Interviewer: What is the target, and where does the binder sit?

Designer: It is a PH domain-containing protein from Bacillota. An antibody Fv covers a mostly helical site rich in hydrophobic side chains. All structures and binding effects here are computed, not measured.

Interviewer: The target sequence is: MNEKIELLKKIRISADKNYISDLRNNIVFTYVQVNKILFFSIDDYSLDEWNNAIKYINQKDLSFNTKKEAKKYLYILMFIKARLNDL

The starting Fv is: VH: QVQLVESGGGVVRPGRSLRLSCAASGFTFSNNGMNWVRQAPGKGLEWVAYIRYDGSQKYYRDSVKGRFTISRDDSKNTLYLQMNSLRTEDTAVYYCARGKPYLESPSSGPDRIDVWGLGTTVTVSS VL: DIVMTQSPLSLSVTPGEPASISCRSSQSLYYDNYGNEVDWYLQKPGHSPQLLIYLFIFLDSGVPDRFSGSGSGTEYTLKISRVEAEDVGVYYCMQQTEFPYTFGQGTKLEIK

In silico complex, binder last:
């Protein structure tokens, strides 16, 4: 009865990608795919899970002190990837 | 700490020119896109112009295209608005406004207007 | 140009009560190629504007959490859960999805 999907897998599915590694710099994202992150329940994941997802996708050693800040950063990071693909 | 101070406003007749300056301090000016926004007496806000952090792109509202030129001098931490062929409808308080990147680093992408100056008043009347 | 239409244009609120301001865009700000770049500003009497909310939902640093934003497509909303005296002024929405950036006409918030 465990219905929790790992955070990186949830992001991958929302972005319609085949591999978790596709979340890094080489893949085009749409704004629809990125905006789905806004609807993730912040409390479904621990702070460490949010921070680890960011570190994986951004490939930088960044950590946040709250889930709210971490989720915001993740969304903005993915939003920028989508917007830069439009340039 | 972060501060934007406009100057160069005044009272002029239609058809004349003014040059607005905006002195920036408290941040690395060369990392930020910059905006001019105006507000006519008793009216709402109206975006005027934008210049990219590196000066490579400039955008204007249609009503000022060909008459106004936005520019920057990063060595002086100063934003400019050259206003030629002024019209009475250009009468407003002109605000200098900073574009802050959504992410601190490394970001040269989209930004948001986060800090505004105090404004300088331009009055165009016959 | 994208027209932003605010409602209401004037709002009188008893201190401690909630307030809600809406902003409607003349076309969807949610395209395949564009994001939801709607910002909210407050201009207090005699002051220059200050940023409250960017990307339609995120509070700018130092903005109290009694402010919140929401929206999608053509409809965007600013809410204040409990209005305080310092919230008096004119609220503007702005889109920066495409140039020229455009503001709503403003909503004046007053205390009853």
């Amino acid at each position: 009865m465990n219905e929790k999907i790992e955070l990186l897998k949830k992001i991958r599915i929302s972005a319609d990608k085949n591999y978790i590694s596709d979340l890094r710099n080489n893949i085009v994202f749409t704004y629809v795919q990125v905006n789905k992150i806004l609807f993730f329940s912040i409390d479904d994941y621990s702070l460490d899970e949010w921070n680890n997802a960011i570190k994986y996708i951004n490939q930088k050693d960044l950590s946040f002190n709250t889930k709210k800040e971490a989720k915001k950063y993740l969304y903005i990071l993915m939003f920028i990837k989508a917007r830069l693909n439009d340039l | 700490q972060v501060q934007l101070v406009e100057s160069g406003g005044g009272v002029v007749r239609p058809g004349r020119s003014l040059r607005l300056s905006c002195a920036a301090s408290g941040f690395t000016f060369s990392n930020n896109g910059m905006n001019w926004v105006r507000q006519a007496p008793g009216k709402g806000l109206e975006w005027v112009a934008y210049i990219r952090y590196d000066g490579s792109q400039k955008y204007y509202r249609d009503s000022v295209k060909g008459r106004f030129t936005i520019s920057r001098d990063d060595s002086k931490n100063t934003l400019y608005l050259q206003m030629n062929s002024l019209r009475t409808e250009d009468t407003a308080v002109y605000y200098c406004a900073r574009g802050k990147p959504y992410l601190e680093s490394p970001s040269s992408g989209p930004d948001r207007i986060d800090v505004w100056g105090l404004g300088t008043t331009v009055t165009v009347s016959s | 140009d994208i027209v932003m239409t605010q409602s209401p244009l004037s709002l009188s609120v008893t201190p401690g009560e909630p307030a809600s301001i809406s902003c409607r865009s003349s076309q969807s700000l949610y395209y395949d190629n564009y994001g939801n770049e709607v910002d909210w500003y407050l201009q207090k009497p005699g002051h220059s504007p200050q940023l409250l909310i960017y990307l339609f939902i995120f509070l700018d640093s130092g903005v109290p959490d009694r402010f919140s934003g929401s929206g999608s497509g053509t409809e965007y909303t600013l809410k204040i859960s409990r209005v305080e005296a310092e919230d008096v002024g004119v609220y503007y929405c702005m889109q920066q999805t495409e140039f020229p950036y455009t503001f709503g006409q403003g909503t004046k918030l007053e205390i009853k």

How are residues named?

Designer: H: and L: mark the binder's heavy and light chains, each numbered sequentially; target residues have no prefix. Each step modifies the reference, the best design so far.

Interviewer: In CDR-L1, L:Y34 grazes Y31 and D86; in CDR-L2, L:L55 rests against F79. What does L:Y34S/L:L55V do to affinity?

Designer: Lowers it, the prediction says. No reliable pose emerges. Shortening the leucine may loosen its fit against F79, but either mutation could be responsible.

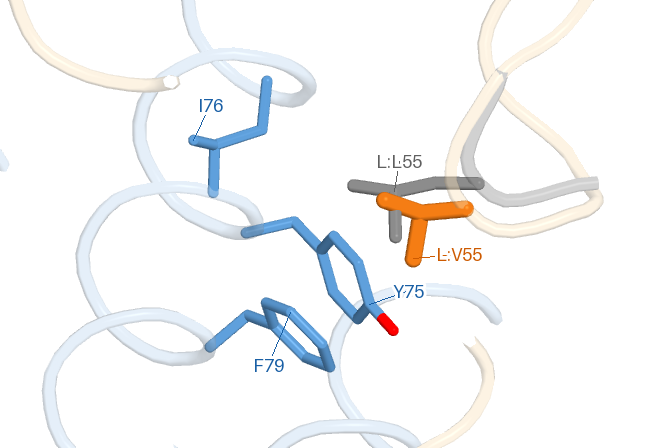
L:L55V beside Y75, I76 and F79, with the old side chain gray, the new orange and target residues blue. Only one of the repeated predictions is pictured each time, with dashes for its possible hydrogen bonds; the text counts only contacts that most of the models share.

Interviewer: Framework residue L:Y54 brushes K72 and I76, while L:F58 in CDR-L2 lies against both and Y75. Does L:Y54K/L:F58P weaken or strengthen binding?

Designer: Weakens it, as modelled. The pose is uncertain. Lysine might repel K72, and proline removes an aromatic face while constraining the backbone.

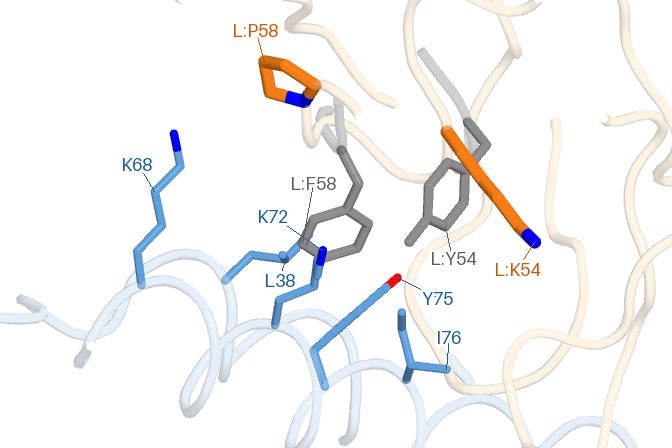
L:Y54K/L:F58P overlaid on the reference pose, with L38, K68, K72, Y75 and I76.

Interviewer: H:Y102 in CDR-H3 presses on I76 and F79. What would you expect H:Y102V to do to binding?

Designer: Probably weaken it. The binder can't be placed with confidence; valine may be too short to span those residues.

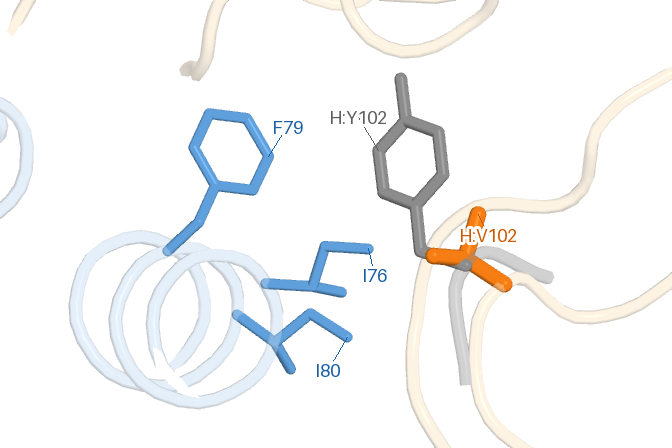
H:Y102V with I76, F79 and I80.

Interviewer: H:P106, in the same loop, makes no lasting target contact. What does H:P106F do to affinity?

Designer: Raises predicted affinity, making this the reference. Phenylalanine meets L77, I80 and L84, and H:P110 gains contact with F79. The ring likely buries hydrophobic helix surface that proline leaves uncovered.

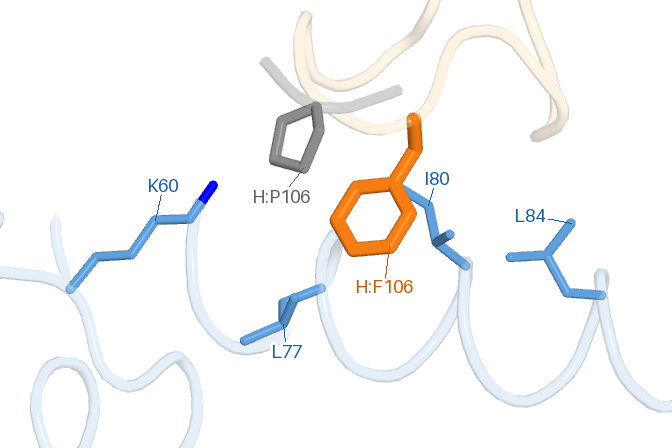
H:P106F with K60, L77, I80 and L84.

Interviewer: L:L55 now sits against Y75 and F79. Does L:L55G weaken or strengthen binding?

Designer: Weakens it greatly in the prediction. There is no dependable pose, but losing the side chain plausibly leaves a hole beside both rings.

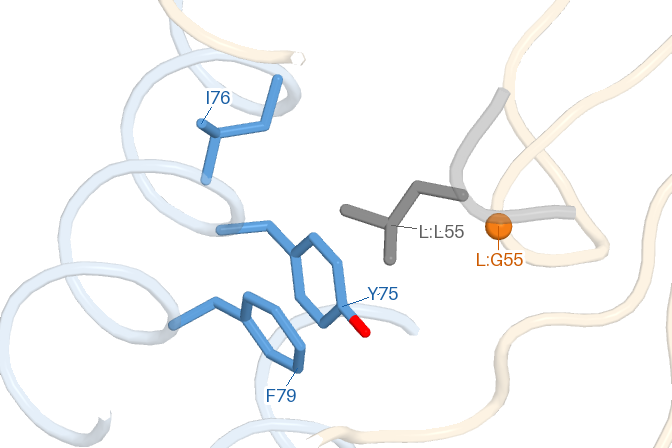
L:L55G with Y75, I76 and F79.

Interviewer: H:P110 in CDR-H3 contacts F79, I80 and R83. What would you expect from H:P110I, if anything?

Designer: Probably no real change, so proline stays. Isoleucine trades F79 for L84, while H:F106 loses L77 and L:L55 loses Y75. Gains and losses may cancel.

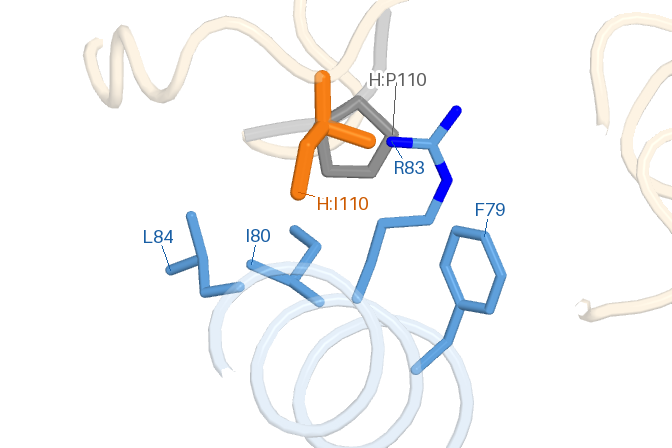
H:P110I with F79, I80, R83 and L84.

Interviewer: In CDR-L1, L:Y30 currently skims Y31 and N35, and L:N36 hydrogen-bonds to N35. What does L:Y30L/L:N36F do to affinity?

Designer: Nothing meaningful; computed affinity holds steady and the reference stands. Neither new residue keeps a stable target contact, suggesting that hydrogen bond is dispensable here.

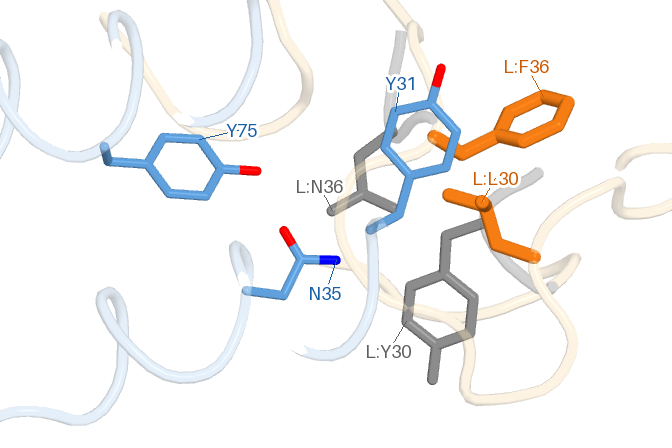
L:Y30L/L:N36F with Y31, N35 and Y75.

Interviewer: L:Y54 lightly touches K72 and I76. Does L:Y54T weaken or strengthen binding?

Designer: Sharply weakens predicted binding. Threonine makes no steady contact, L:L55 loses Y75, and L:F58 loses I76. The tyrosine probably braces CDR-L2 against the helix.

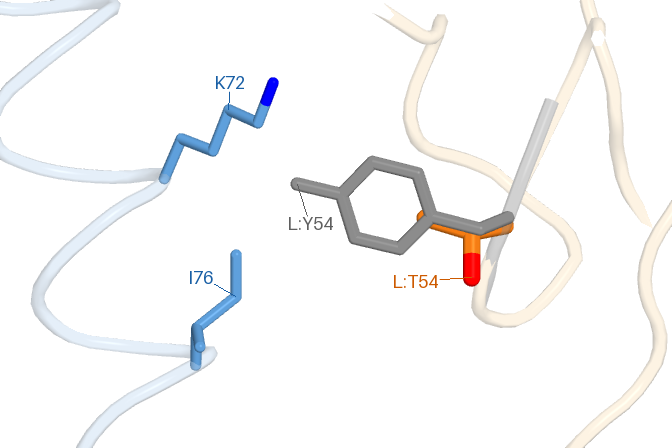
L:Y54T with K72 and I76.

Interviewer: In CDR-L1, L:Y31 has no stable contact, and L:Y34 grazes the target's Y31. What would you expect L:Y31T/L:Y34K to do to binding?

Designer: Probably strengthen it, and both join the reference. L:T31 brushes Y31 and V32, L:K34 grazes Y31, and L:D32 now rests on T30. Shedding two rings may let the loop settle, though neither mutation can be credited alone.

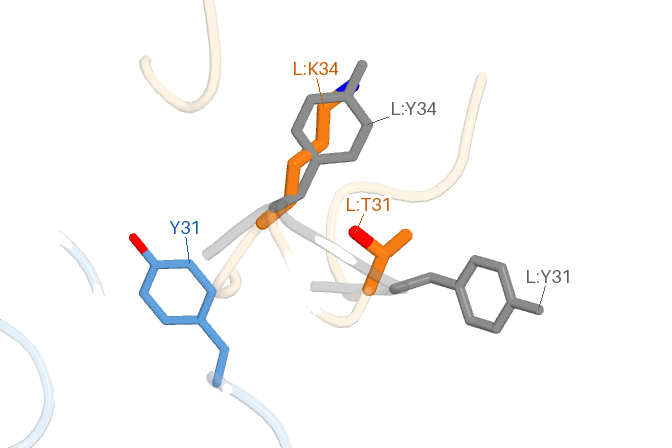
L:Y31T/L:Y34K with the target's Y31.

Interviewer: H:P110 still meets F79, I80 and R83. What does H:P110W do to affinity?

Designer: Lowers it, as computed. Tryptophan contacts R83 and L84 but gives up F79 and I80. L:L55 loses Y75, although L:Y54 gains a hydrogen bond to K72. The large ring seems to displace neighboring packing.

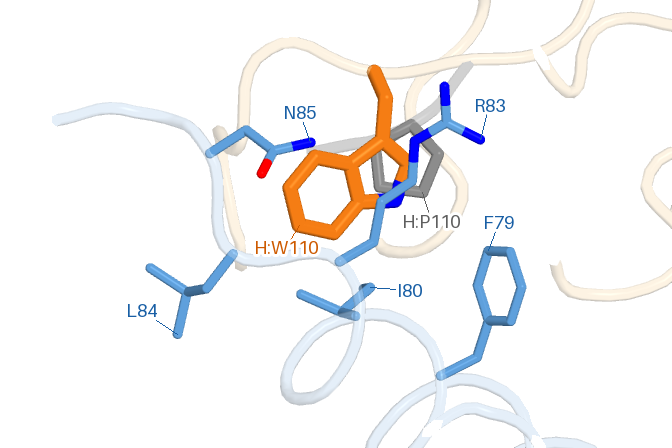
H:P110W with F79, I80, R83 and L84.

Interviewer: L:L55 lies against Y75 and F79, and nearby L:L59 just reaches K72. Does L:L55Y/L:L59F weaken or strengthen binding?

Designer: Weakens it severely, by prediction. No clear pose results. Tyrosine may crowd the space leucine fills, but the two mutations aren't separated.

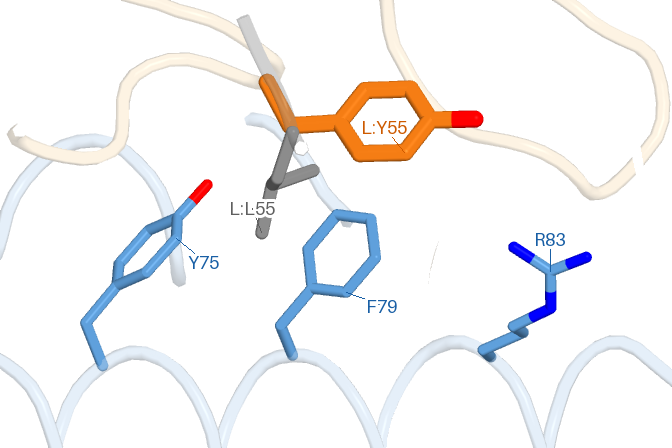
L:L55Y with Y75, F79 and R83.

Interviewer: L:Y30 now contacts V32 and N35, hydrogen-bonding to the latter; L:Q96 in CDR-L3 skims R83. What would you expect from L:Y30L/L:Q96K?

Designer: Probably stronger binding, so this becomes the reference. Leucine nestles against Y31, V32 and N35, while lysine has no persistent contact. Hydrophobic fit may outweigh the lost hydrogen bond. Still, L:Y30L brings no predicted gain alongside L:N36F in the earlier loop, so context or the lysine could matter.

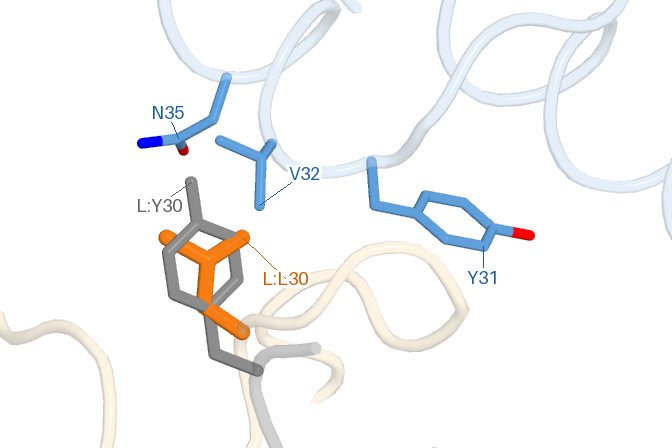
L:Y30L with Y31, V32 and N35.

Interviewer: L:G35 in CDR-L1 lightly touches Y31, Y75 and F79; L:F58 covers K72, Y75 and I76. What does L:G35T/L:F58P do to affinity?

Designer: Lowers modelled affinity a great deal. The pose is unresolved. Both steps containing L:F58P fare poorly, which casts suspicion on proline, though threonine could also crowd the glycine's spot.

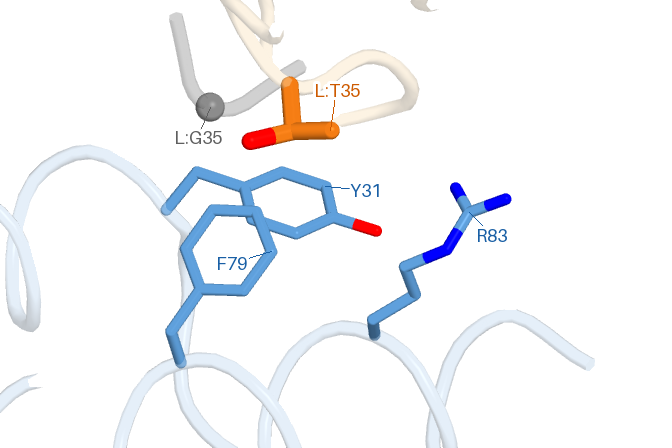
L:G35T with Y31, F79 and R83.

Interviewer: L:D32 rests on T30 and shares a backbone hydrogen bond with Y31; L:Y54 brushes K72 and I76. Does L:D32N/L:Y54H weaken or strengthen binding?

Designer: Weakens it, as predicted. Asparagine preserves both contacts, while histidine holds none steadily. H:F106 gains L87, but H:Y102 loses F79 and H:L103 loses Y73 and I76. That fits a bracing role for tyrosine, although losing aspartate's charge may contribute.

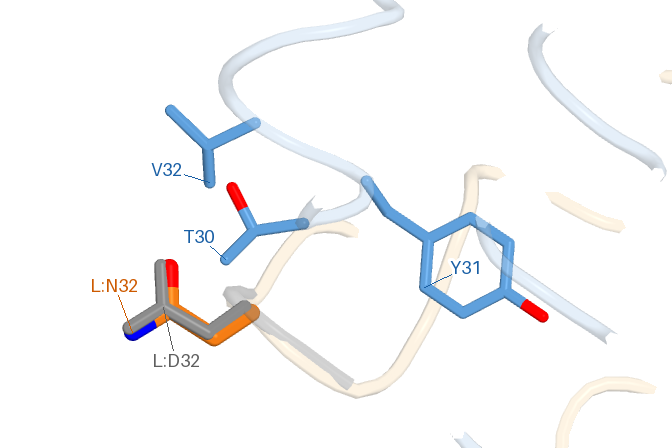
L:D32N with T30, Y31 and V32.

Interviewer: H:S108 in CDR-H3 grazes L84 and L87, and L:G35 skims Y31, Y75 and F79. What would you expect H:S108E/L:G35F to do to binding?

Designer: Probably weaken it. Glutamate only brushes L84. Phenylalanine presses on Y31, V34, Y75 and F79, but L:L30 loses V32, and L:D32 loses T30 and its backbone bond. The ring may pry CDR-L1 away; glutamate may also suit its hydrophobic surroundings poorly.

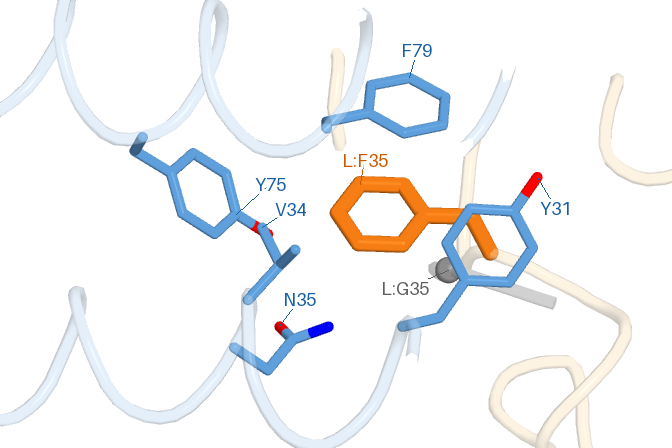
L:G35F with Y31, V34, N35, Y75 and F79.

Interviewer: L:N33 in CDR-L1 just reaches Y31 and D86, as L:L59 does K72. What does L:N33R/L:L59E do to affinity?

Designer: Nothing meaningful is predicted, so neither is kept. Arginine grazes Y31 and D86, and glutamate grazes K68 and K72. The charges are complementary, but perhaps too loosely paired to help.

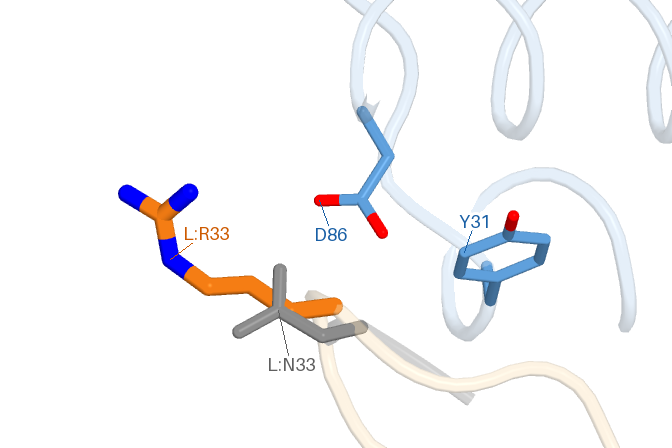
L:N33R with Y31 and D86.

Interviewer: Which design ranks best overall?

Designer: The one carrying H:P106F/L:Y30L/L:Y31T/L:Y34K/L:Q96K. Its predicted binding is far better than the start's, with a confidently modelled interface.

Its sequence is: VH: QVQLVESGGGVVRPGRSLRLSCAASGFTFSNNGMNWVRQAPGKGLEWVAYIRYDGSQKYYRDSVKGRFTISRDDSKNTLYLQMNSLRTEDTAVYYCARGKPYLESFSSGPDRIDVWGLGTTVTVSS VL: DIVMTQSPLSLSVTPGEPASISCRSSQSLLTDNKGNEVDWYLQKPGHSPQLLIYLFIFLDSGVPDRFSGSGSGTEYTLKISRVEAEDVGVYYCMQKTEFPYTFGQGTKLEIK

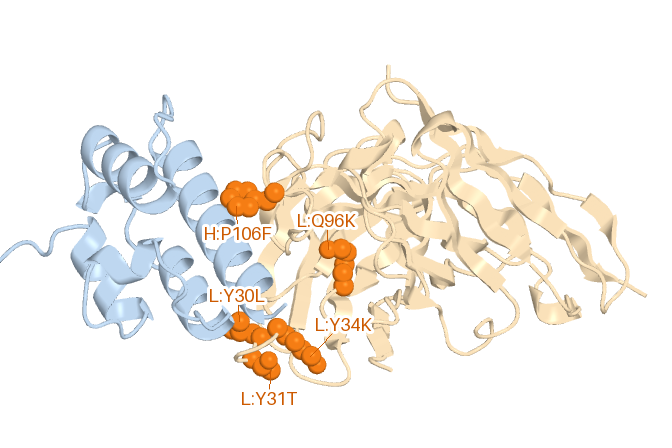
The final complex, target pale blue and binder pale orange, with side chains differing from the start as orange spheres.

Interviewer: What does this target want from a binder?

Designer: The predictions favor hydrophobic coverage from K72 to L84: aromatics at H:102 and H:106, leucine at L:55, and tyrosine at L:54 as likely support. H:L103 and L:F58 extend that coverage, L:F56 and L:I57 meet L38, and L:E37 forms a salt bridge with R83, though no step isolates their contributions. Around T30 to N35, the favored loop has leucine at L:30, threonine at L:31 together with lysine at L:34, and a backbone hydrogen bond from L:D32.

They disfavor valine at H:102, glycine at L:55, tryptophan at H:110 and replacing L:Y54. Paired mutations also caution against proline at L:58, tyrosine at L:55 and added bulk at L:G35. New contacts appear most useful when they leave the existing packing intact.